# Changing an antibody against a bacterial iron-sulfur protein

The target was a small (2Fe-2S)-binding protein from Betaproteobacteria. The site on it combined a loop rich in glycine and cysteine, a neighbouring helical stretch and the C-terminal tail.

Target sequence: MPIVKFIDLEGAEHTVEAEIGQSVMQVGIANLVPDLVSECGGNCACASCHALVDEGWLDRLEPPQQLEADMLTCVQDYRSNSRLTCQIKMRPELDGLIVRVVNNGY

Starting antibody Fv: VH: QVQLVESGGGLVQPGGSLRLSCAASGFDMSRSVVSWVRQAPGKGLEWVSAIIGRGGSPYYADSVKGRFTISRDNSKNTLYLQMNSLRAEDTAVYYCARRGLQFLSFGAFDVWGQGTLVTVSS VL: QSALTQPASVSGSPGQSITISCTGTSSNIGGYNTVSWYQQHPGKAPKLMIYGVSKRASGVSNRFSGSKSGNTASLTISGLQAGDEADYYCSSVIANTAEVVFGTGTKVEIK

Computed backbone of the complex, before any changes:
Amino acid sequence: MPIVKFIDLEGAEHTVEAEIGQSVMQVGIANLVPDLVSECGGNCACASCHALVDEGWLDRLEPPQQLEADMLTCVQDYRSNSRLTCQIKMRPELDGLIVRVVNNGY
Amino acid sequence: QVQLVESGGGLVQPGGSLRLSCAASGFDMSRSVVSWVRQAPGKGLEWVSAIIGRGGSPYYADSVKGRFTISRDNSKNTLYLQMNSLRAEDTAVYYCARRGLQFLSFGAFDVWGQGTLVTVSS
Amino acid sequence: QSALTQPASVSGSPGQSITISCTGTSSNIGGYNTVSWYQQHPGKAPKLMIYGVSKRASGVSNRFSGSKSGNTASLTISGLQAGDEADYYCSSVIANTAEVVFGTGTKVEIK
Repeated sequence: MPIVKFIDLEGAEHTVEAEIGQSVMQVGIANLVPDLVSECGGNCACASCHALVDEGWLDRLEPPQQLEADMLTCVQDYRSNSRLTCQIKMRPELDGLIVRVVNNGY
Repeated sequence: QVQLVESGGGLVQPGGSLRLSCAASGFDMSRSVVSWVRQAPGKGLEWVSAIIGRGGSPYYADSVKGRFTISRDNSKNTLYLQMNSLRAEDTAVYYCARRGLQFLSFGAFDVWGQGTLVTVSS
Repeated sequence: QSALTQPASVSGSPGQSITISCTGTSSNIGGYNTVSWYQQHPGKAPKLMIYGVSKRASGVSNRFSGSKSGNTASLTISGLQAGDEADYYCSSVIANTAEVVFGTGTKVEIK
């Protein structure tokens, strides 16, 4: 099973196993990663699942689809490595993916 | 102080064209999701179109694709809806509506204009 | 996409409580928290009452509350007053689209 490394707001690492087809958001929430939330439930409507993907991993992800890309321009603190984690589905090639949780204004 | 004001409604024949405007004050449209929502007389609300984010990407309901064009003029903080090939079923009050600023109000529209009536009749 | 299903009308007596239902699918209600409720008086624009299933909009009385169970969302109005007589619409986002779907609308009557 692929592994995801979450870095929480305190800088602590959380290394967790993911099932293929789970979203990164689902993996983090299911493993109780601190401060990772999805207020809307992951339908690309509220952007509360916004997080930063490690820059070394960006090229291994499919680019965000148009809706995700557009919604990302509406978030506070949008960056070049910003993603909506509900839109990233785990697959074997993402084993070792690194994601940093951010404060989305709660 | 946040306000949306629609204009440009009127009577038009089937097959005709009309351009609606929505002037915003008290917030920057280019950083938000602003939409057109319509309501036929005596009927419910129907989402028509939205423009999203800094790039101004347009989105449409299937019922209007290819006939309506949403656009925005950032220098005037104004949203437009160009309606072509109008049909009787396009008769409605057209509202301009904004999603709220905090996490897009979970898809909710927190500010609405007063609406402008479009009547398509021969 | 299909409208969310609401009853055509609901009536109640002053001071009583009523509940308006809004039924959709797992892709717009059941799996997500993007349900909102709007009040509309005749000739007026809709006013946001509830968003995020259960969050009250600014300035909205605590007599209005929202919830969901499965694919059905509910708006409850307690302590009914004459000013609550209006049309009520639910809405939600269709998952992973820009599309917003509205309910069929419910007329609330005070008798």

All structures and outcomes here were computed rather than measured, so real binding may differ. Antibody residues carry H: for the heavy chain or L: for the light chain and are numbered sequentially along each; target residues have no prefix. Each variant made one change to the running best.

## Leucine in place of L:Asn96

In CDR-L3, L:Asn96 lay against Asn43, paired with its backbone and hydrogen-bonded to Gln87. With leucine, predicted binding was about the same, and the starting design stayed. The Asn43 contacts survived, while the Gln87 bond disappeared. New contacts elsewhere, including a salt bridge from L:Lys55 to Glu39, may have compensated.

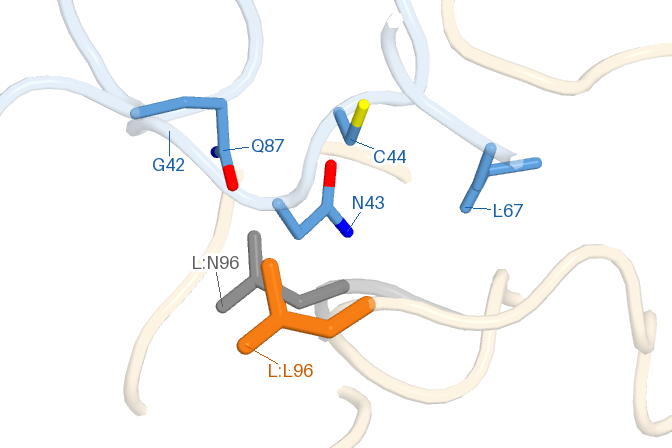
Leucine (orange) in place of L:Asn96 (gray), with target residues including Asn43 and Gln87 in blue. In every panel, a dashed line is a polar contact in that particular model; the description keeps to bonds found in a majority of the models.

## Arginine in place of H:Leu104

H:Leu104, in CDR-H3, rested on Met71. Arginine was expected to make little difference and was not kept. It left Met71 and only grazed Tyr106, suggesting that this leucine's hydrophobic contact was dispensable.

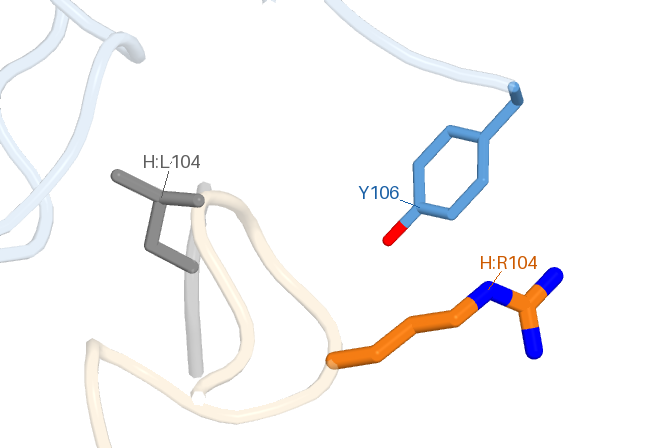
Arginine in place of H:Leu104 near Tyr106, with the old binder overlaid on the new pose.

## Histidine in place of L:Tyr32

The ring of L:Tyr32, in CDR-L1, covered Gly41, Gly42 and Asn43. Histidine left predicted binding essentially unchanged, so tyrosine remained. The smaller ring still met Asn43 and hydrogen-bonded to the Gly41 backbone, perhaps making up for the reduced packing.

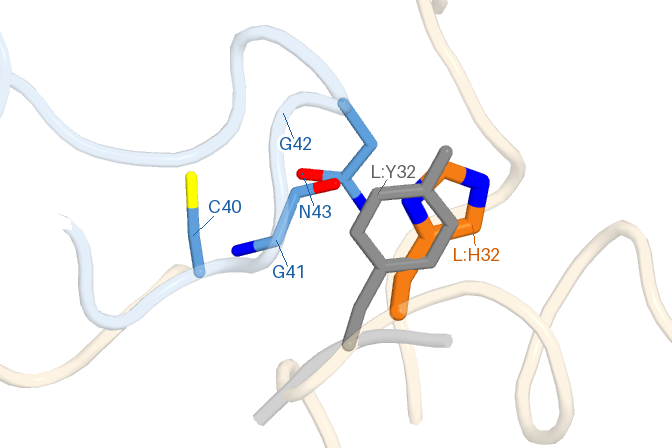
Histidine in place of L:Tyr32, beside Gly41, Gly42 and Asn43.

## Methionine in place of H:Gln102

H:Gln102, in CDR-H3, had no lasting contact with the target. Methionine was predicted to strengthen binding, and this variant became the running best. It settled against Ala47 and Asn104. Its flexible, nonpolar side chain probably buried surface that glutamine left open, outweighing a lost hydrogen bond from L:Asn33 to the Glu39 backbone.

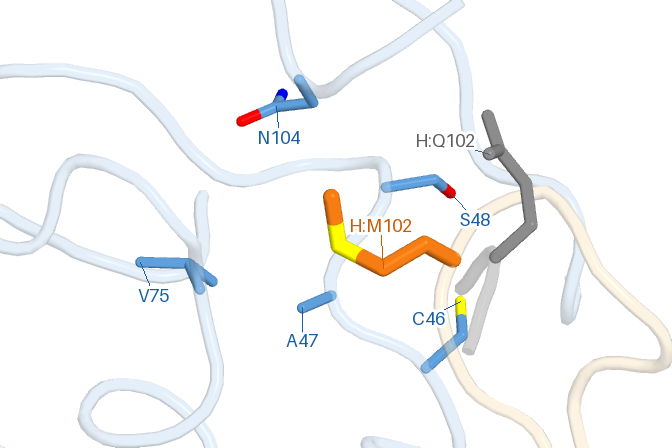
Methionine in place of H:Gln102 near Ala47, Ser48 and Asn104, with the old binder overlaid on the new pose.

## Arginine in place of H:Gly53

H:Gly53, in CDR-H2, sat just within reach of Asp70, Thr73 and Cys74 on the helix. Arginine was expected to hurt badly. It formed a salt bridge with Asp70 and leaned on Thr73, but neighbouring H:Arg54 lost its hydrogen bonds to Thr73. The added bulk likely disturbed the loop's close fit.

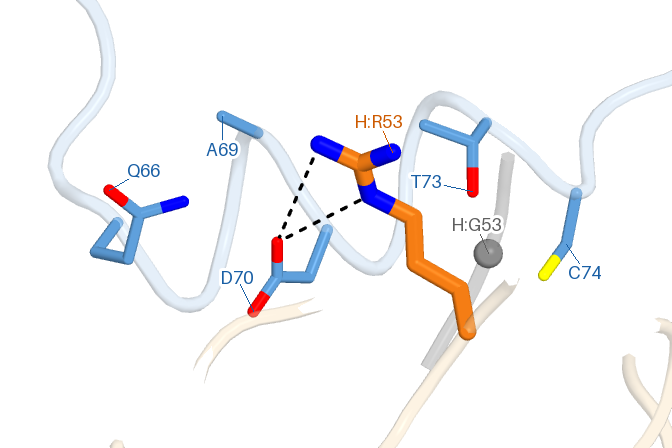
Arginine in place of H:Gly53, with Asp70, Thr73 and Cys74.

## Arginine in place of H:Tyr59

Also in CDR-H2, H:Tyr59 pressed against Leu67 and hydrogen-bonded to Asp70. Predicted binding was weaker with arginine. It still reached Leu67 and made a salt bridge with Asp70, but H:Arg54 lost its bond to the Thr73 backbone. A flexible, charged chain apparently supported this region less well than the rigid ring.

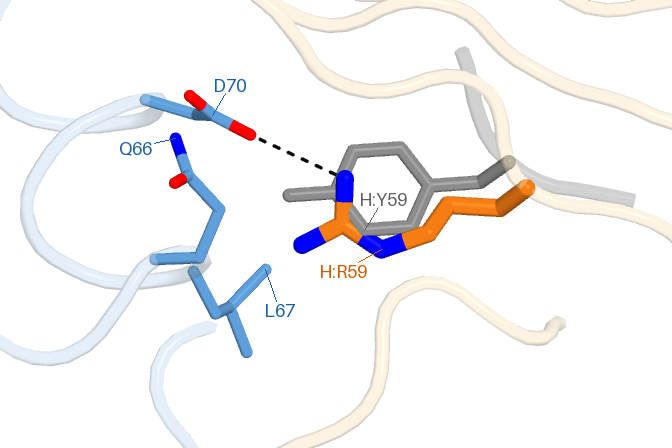
Arginine in place of H:Tyr59, with Gln66, Leu67 and Asp70.

## Isoleucine in place of H:Leu101

H:Leu101, in CDR-H3, nestled against Met71 and Cys74. Its isomer isoleucine was expected to help and joined H:Met102 in the running best. It kept that hydrophobic packing and added a backbone-to-backbone hydrogen bond with Ala47. Isoleucine branches closer to the main chain, which may have favored a loop shape suited to this bond.

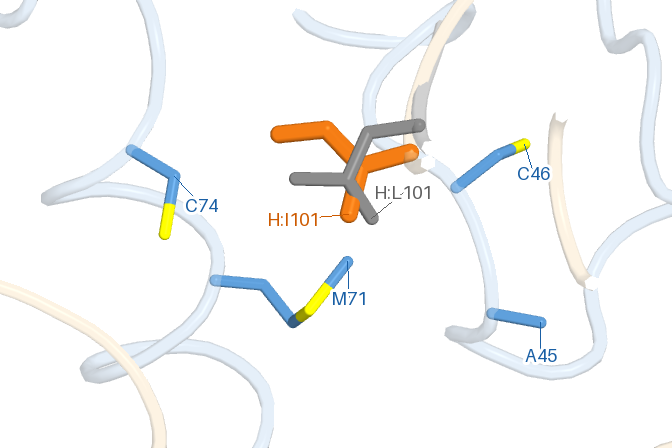
Isoleucine in place of H:Leu101, among Ala45, Cys46, Met71 and Cys74.

## Leucine in place of H:Gly100

Next door, H:Gly100 only brushed Ala45. Leucine was predicted to weaken binding. It found no stable partner, and both the H:Ile101 bond to Ala47 and the H:Arg99 bond to the Ala45 backbone disappeared. Glycine probably allowed a conformation that positioned its neighbours.

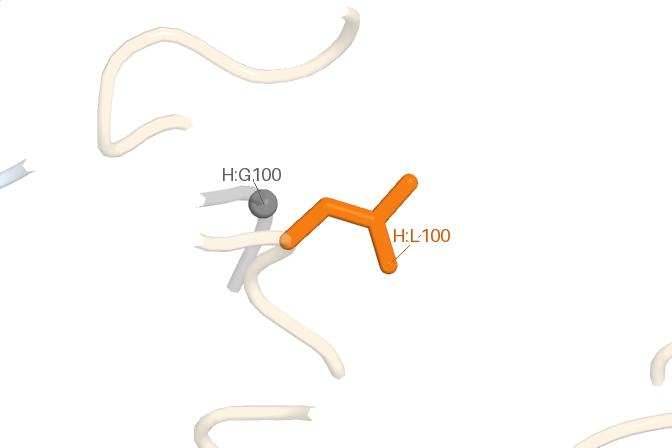
Leucine in place of H:Gly100, with no target residue close enough to draw.

## Asparagine in place of H:Phe103

In the running best, H:Phe103 of CDR-H3 lay along Asn104 and Gly105 in the target's tail. Asparagine was expected to neither help nor hurt, and was not kept. The tail packing vanished while the residue's backbone hydrogen-bonded to Glu39, possibly an even trade.

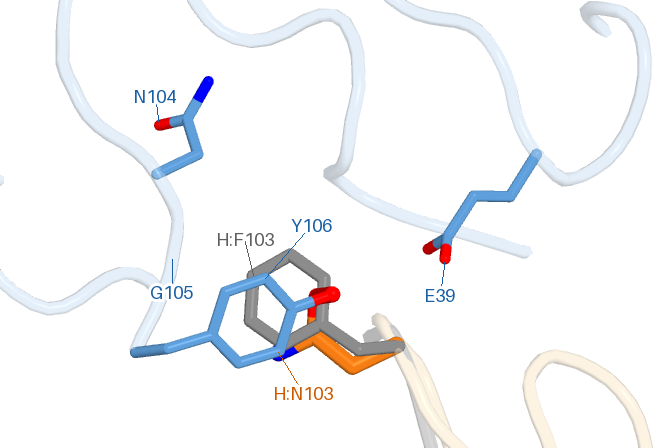
Asparagine in place of H:Phe103, with Glu39, Asn104, Gly105 and Tyr106.

## Glutamine in place of H:Tyr59

This variant put glutamine where tyrosine engaged Leu67 and Asp70. Predicted binding was much weaker. Glutamine held neither partner, and the losses spread to the H:Arg54 bond with the Thr73 backbone and to CDR-H3's contacts with Ala47. The tyrosine may therefore have helped seat both loops.

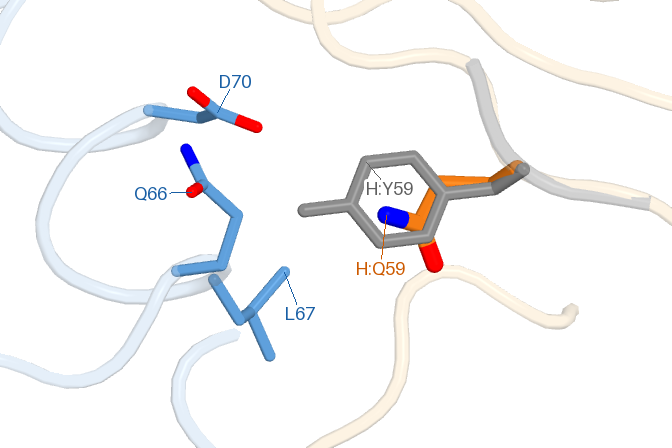
Glutamine in place of H:Tyr59, near Gln66, Leu67 and Asp70.

## Serine in place of H:Gly53

Serine added a small side chain where H:Gly53 skimmed Asp70, Thr73 and Cys74. The change was predicted to weaken binding greatly. Serine hydrogen-bonded to Thr73 and the Asp70 backbone, but packing was lost between H:Arg54 and Thr73 and between H:Met102 and Ser48. As with arginine, new polar contacts seemed unable to replace the fit that glycine allowed.

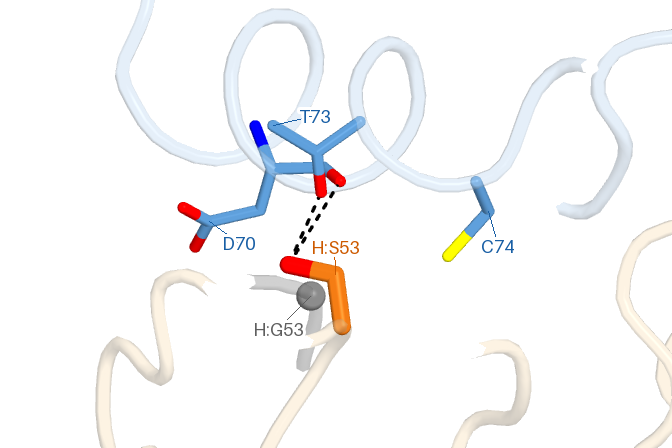
Serine in place of H:Gly53, beside Asp70, Thr73 and Cys74.

## Isoleucine in place of H:Phe103

Here a branched side chain replaced the flat ring lying on Asn104 and Gly105. Isoleucine was expected to hurt. It made only glancing contact with Tyr106, and H:Met102 came off Ser48. Unlike asparagine, it gained no bond in return for the tail packing, which may explain the difference.

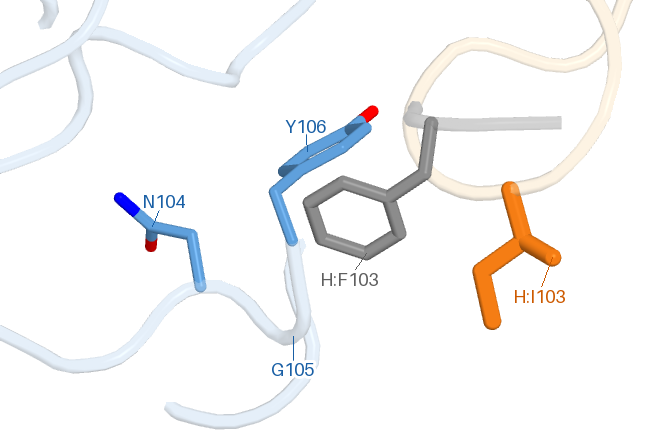
Isoleucine in place of H:Phe103, near Asn104, Gly105 and Tyr106.

## Aspartate in place of L:Tyr32

Aspartate brought a negative charge to where tyrosine spanned Gly41 through Asn43. Predicted binding was weaker. Only Gly41 stayed in contact, and adjacent L:Asn33 lost its hold on Cys40, although the heavy chain gained some packing. Aspartate was probably too short to cover the loop.

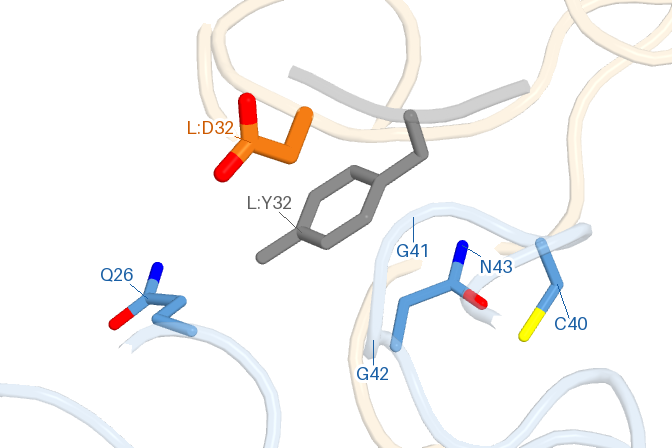
Aspartate in place of L:Tyr32, with Cys40, Gly41, Gly42 and Asn43.

## Histidine in place of H:Tyr59

Histidine offered a smaller ring at the tyrosine's spot against Leu67 and Asp70. It was expected to hurt severely. It scarcely reached either residue, and the hydrogen bonds to the Thr73 and Ala47 backbones were lost. An aromatic ring alone seemed insufficient without tyrosine's length and hydroxyl.

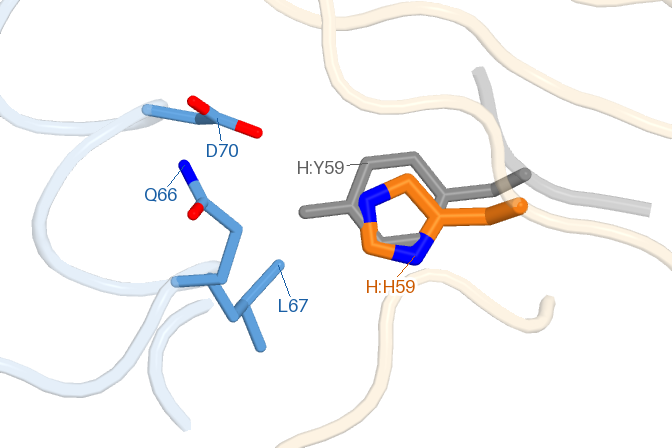
Histidine in place of H:Tyr59, alongside Gln66, Leu67 and Asp70.

## Lysine in place of L:Tyr32

Lysine put a positive charge where the ring covered Gly41, Gly42 and Asn43. Predicted binding was far weaker. It touched Asn43 but left the glycines bare. Flat rings likely suited this exposed backbone better than either charge, though the contacts did not fully explain so large a drop.

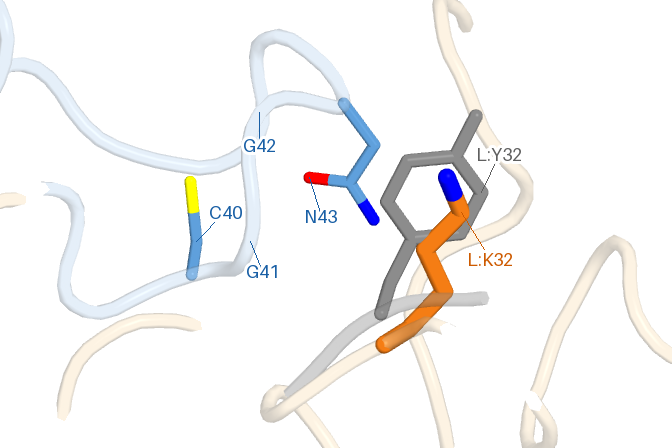
Lysine in place of L:Tyr32, near Gly41, Gly42 and Asn43.

## Asparagine in place of L:Lys55

L:Lys55, in CDR-L2, made only marginal contact with Glu39. With asparagine, predicted binding hardly moved, and lysine stayed. Asparagine had no persistent partner, while the H:Phe103 backbone gained a bond to Glu39. This peripheral charge probably contributed little.

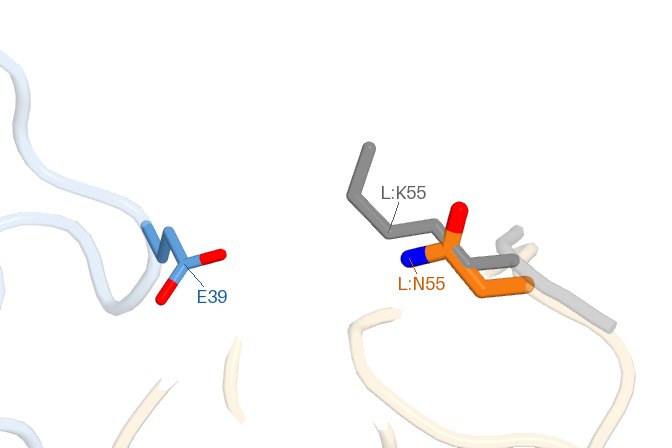
Asparagine in place of L:Lys55, with Glu39.

## Histidine in place of H:Phe103

Histidine put a polar ring where phenylalanine rested on Asn104 and Gly105. It was predicted to strengthen binding and was carried forward. It lay against Gly105 and Tyr106, hydrogen-bonded to the Asn104 backbone, and bonded to Glu39 through its own backbone. It seemed to combine the packing of phenylalanine with the polar character of asparagine.

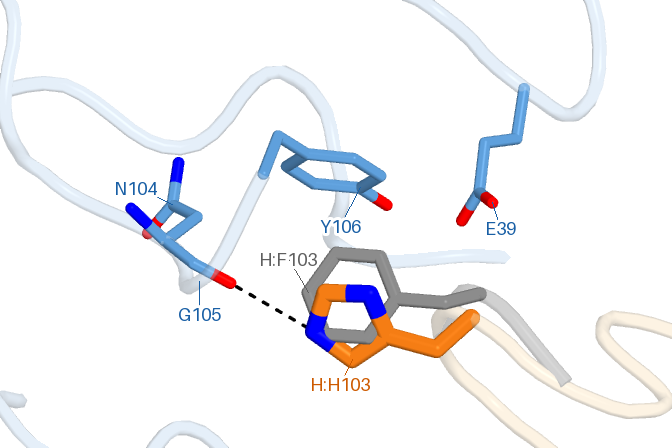
Histidine in place of H:Phe103, among Glu39, Asn104, Gly105 and Tyr106.

## The resulting design

The overall best design was: VH: QVQLVESGGGLVQPGGSLRLSCAASGFDMSRSVVSWVRQAPGKGLEWVSAIIGRGGSPYYADSVKGRFTISRDNSKNTLYLQMNSLRAEDTAVYYCARRGIMHLSFGAFDVWGQGTLVTVSS VL: QSALTQPASVSGSPGQSITISCTGTSSNIGGYNTVSWYQQHPGKAPKLMIYGVSKRASGVSNRFSGSKSGNTASLTISGLQAGDEADYYCSSVIANTAEVVFGTGTKVEIK

It carried H:Ile101, H:Met102 and H:His103, side by side in CDR-H3, and its predicted binding was far stronger than that of the starting antibody.

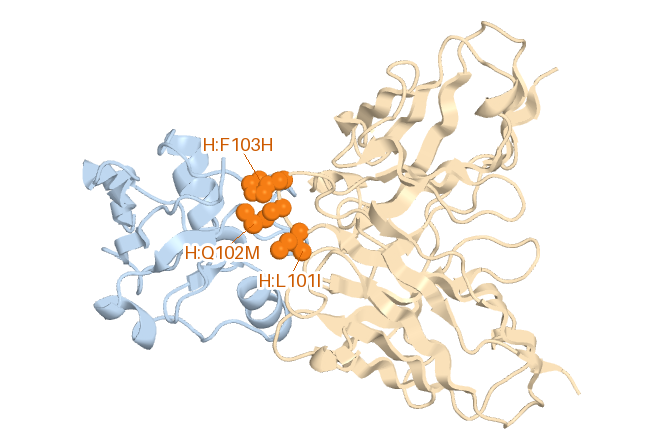
The whole final complex, with the target pale blue, the antibody pale orange and the changed side chains as orange spheres.

## What this target wants from a binder

In CDR-H3, the predictions favored a beta-branched hydrophobic residue at H:101 against Met71 and Cys74, a flexible nonpolar one at H:102 against Ala47, Ser48 and Asn104, and a hydrogen-bonding ring at H:103 along the tail. On either side, they favored tyrosine at H:59 for Leu67 and Asp70, and a flat ring, tyrosine or histidine, at L:32 over Gly41 through Asn43. H:104, L:55 and L:96 each tolerated the one change tried.

The predictions argued against charged residues at L:32, isoleucine at H:103, replacing H:Tyr59, and adding side chains at H:Gly53 or H:Gly100. Above all, they favored preserving the close fit of the heavy-chain loops against Thr73, Ala45 and Ala47, even over gaining a salt bridge to Asp70.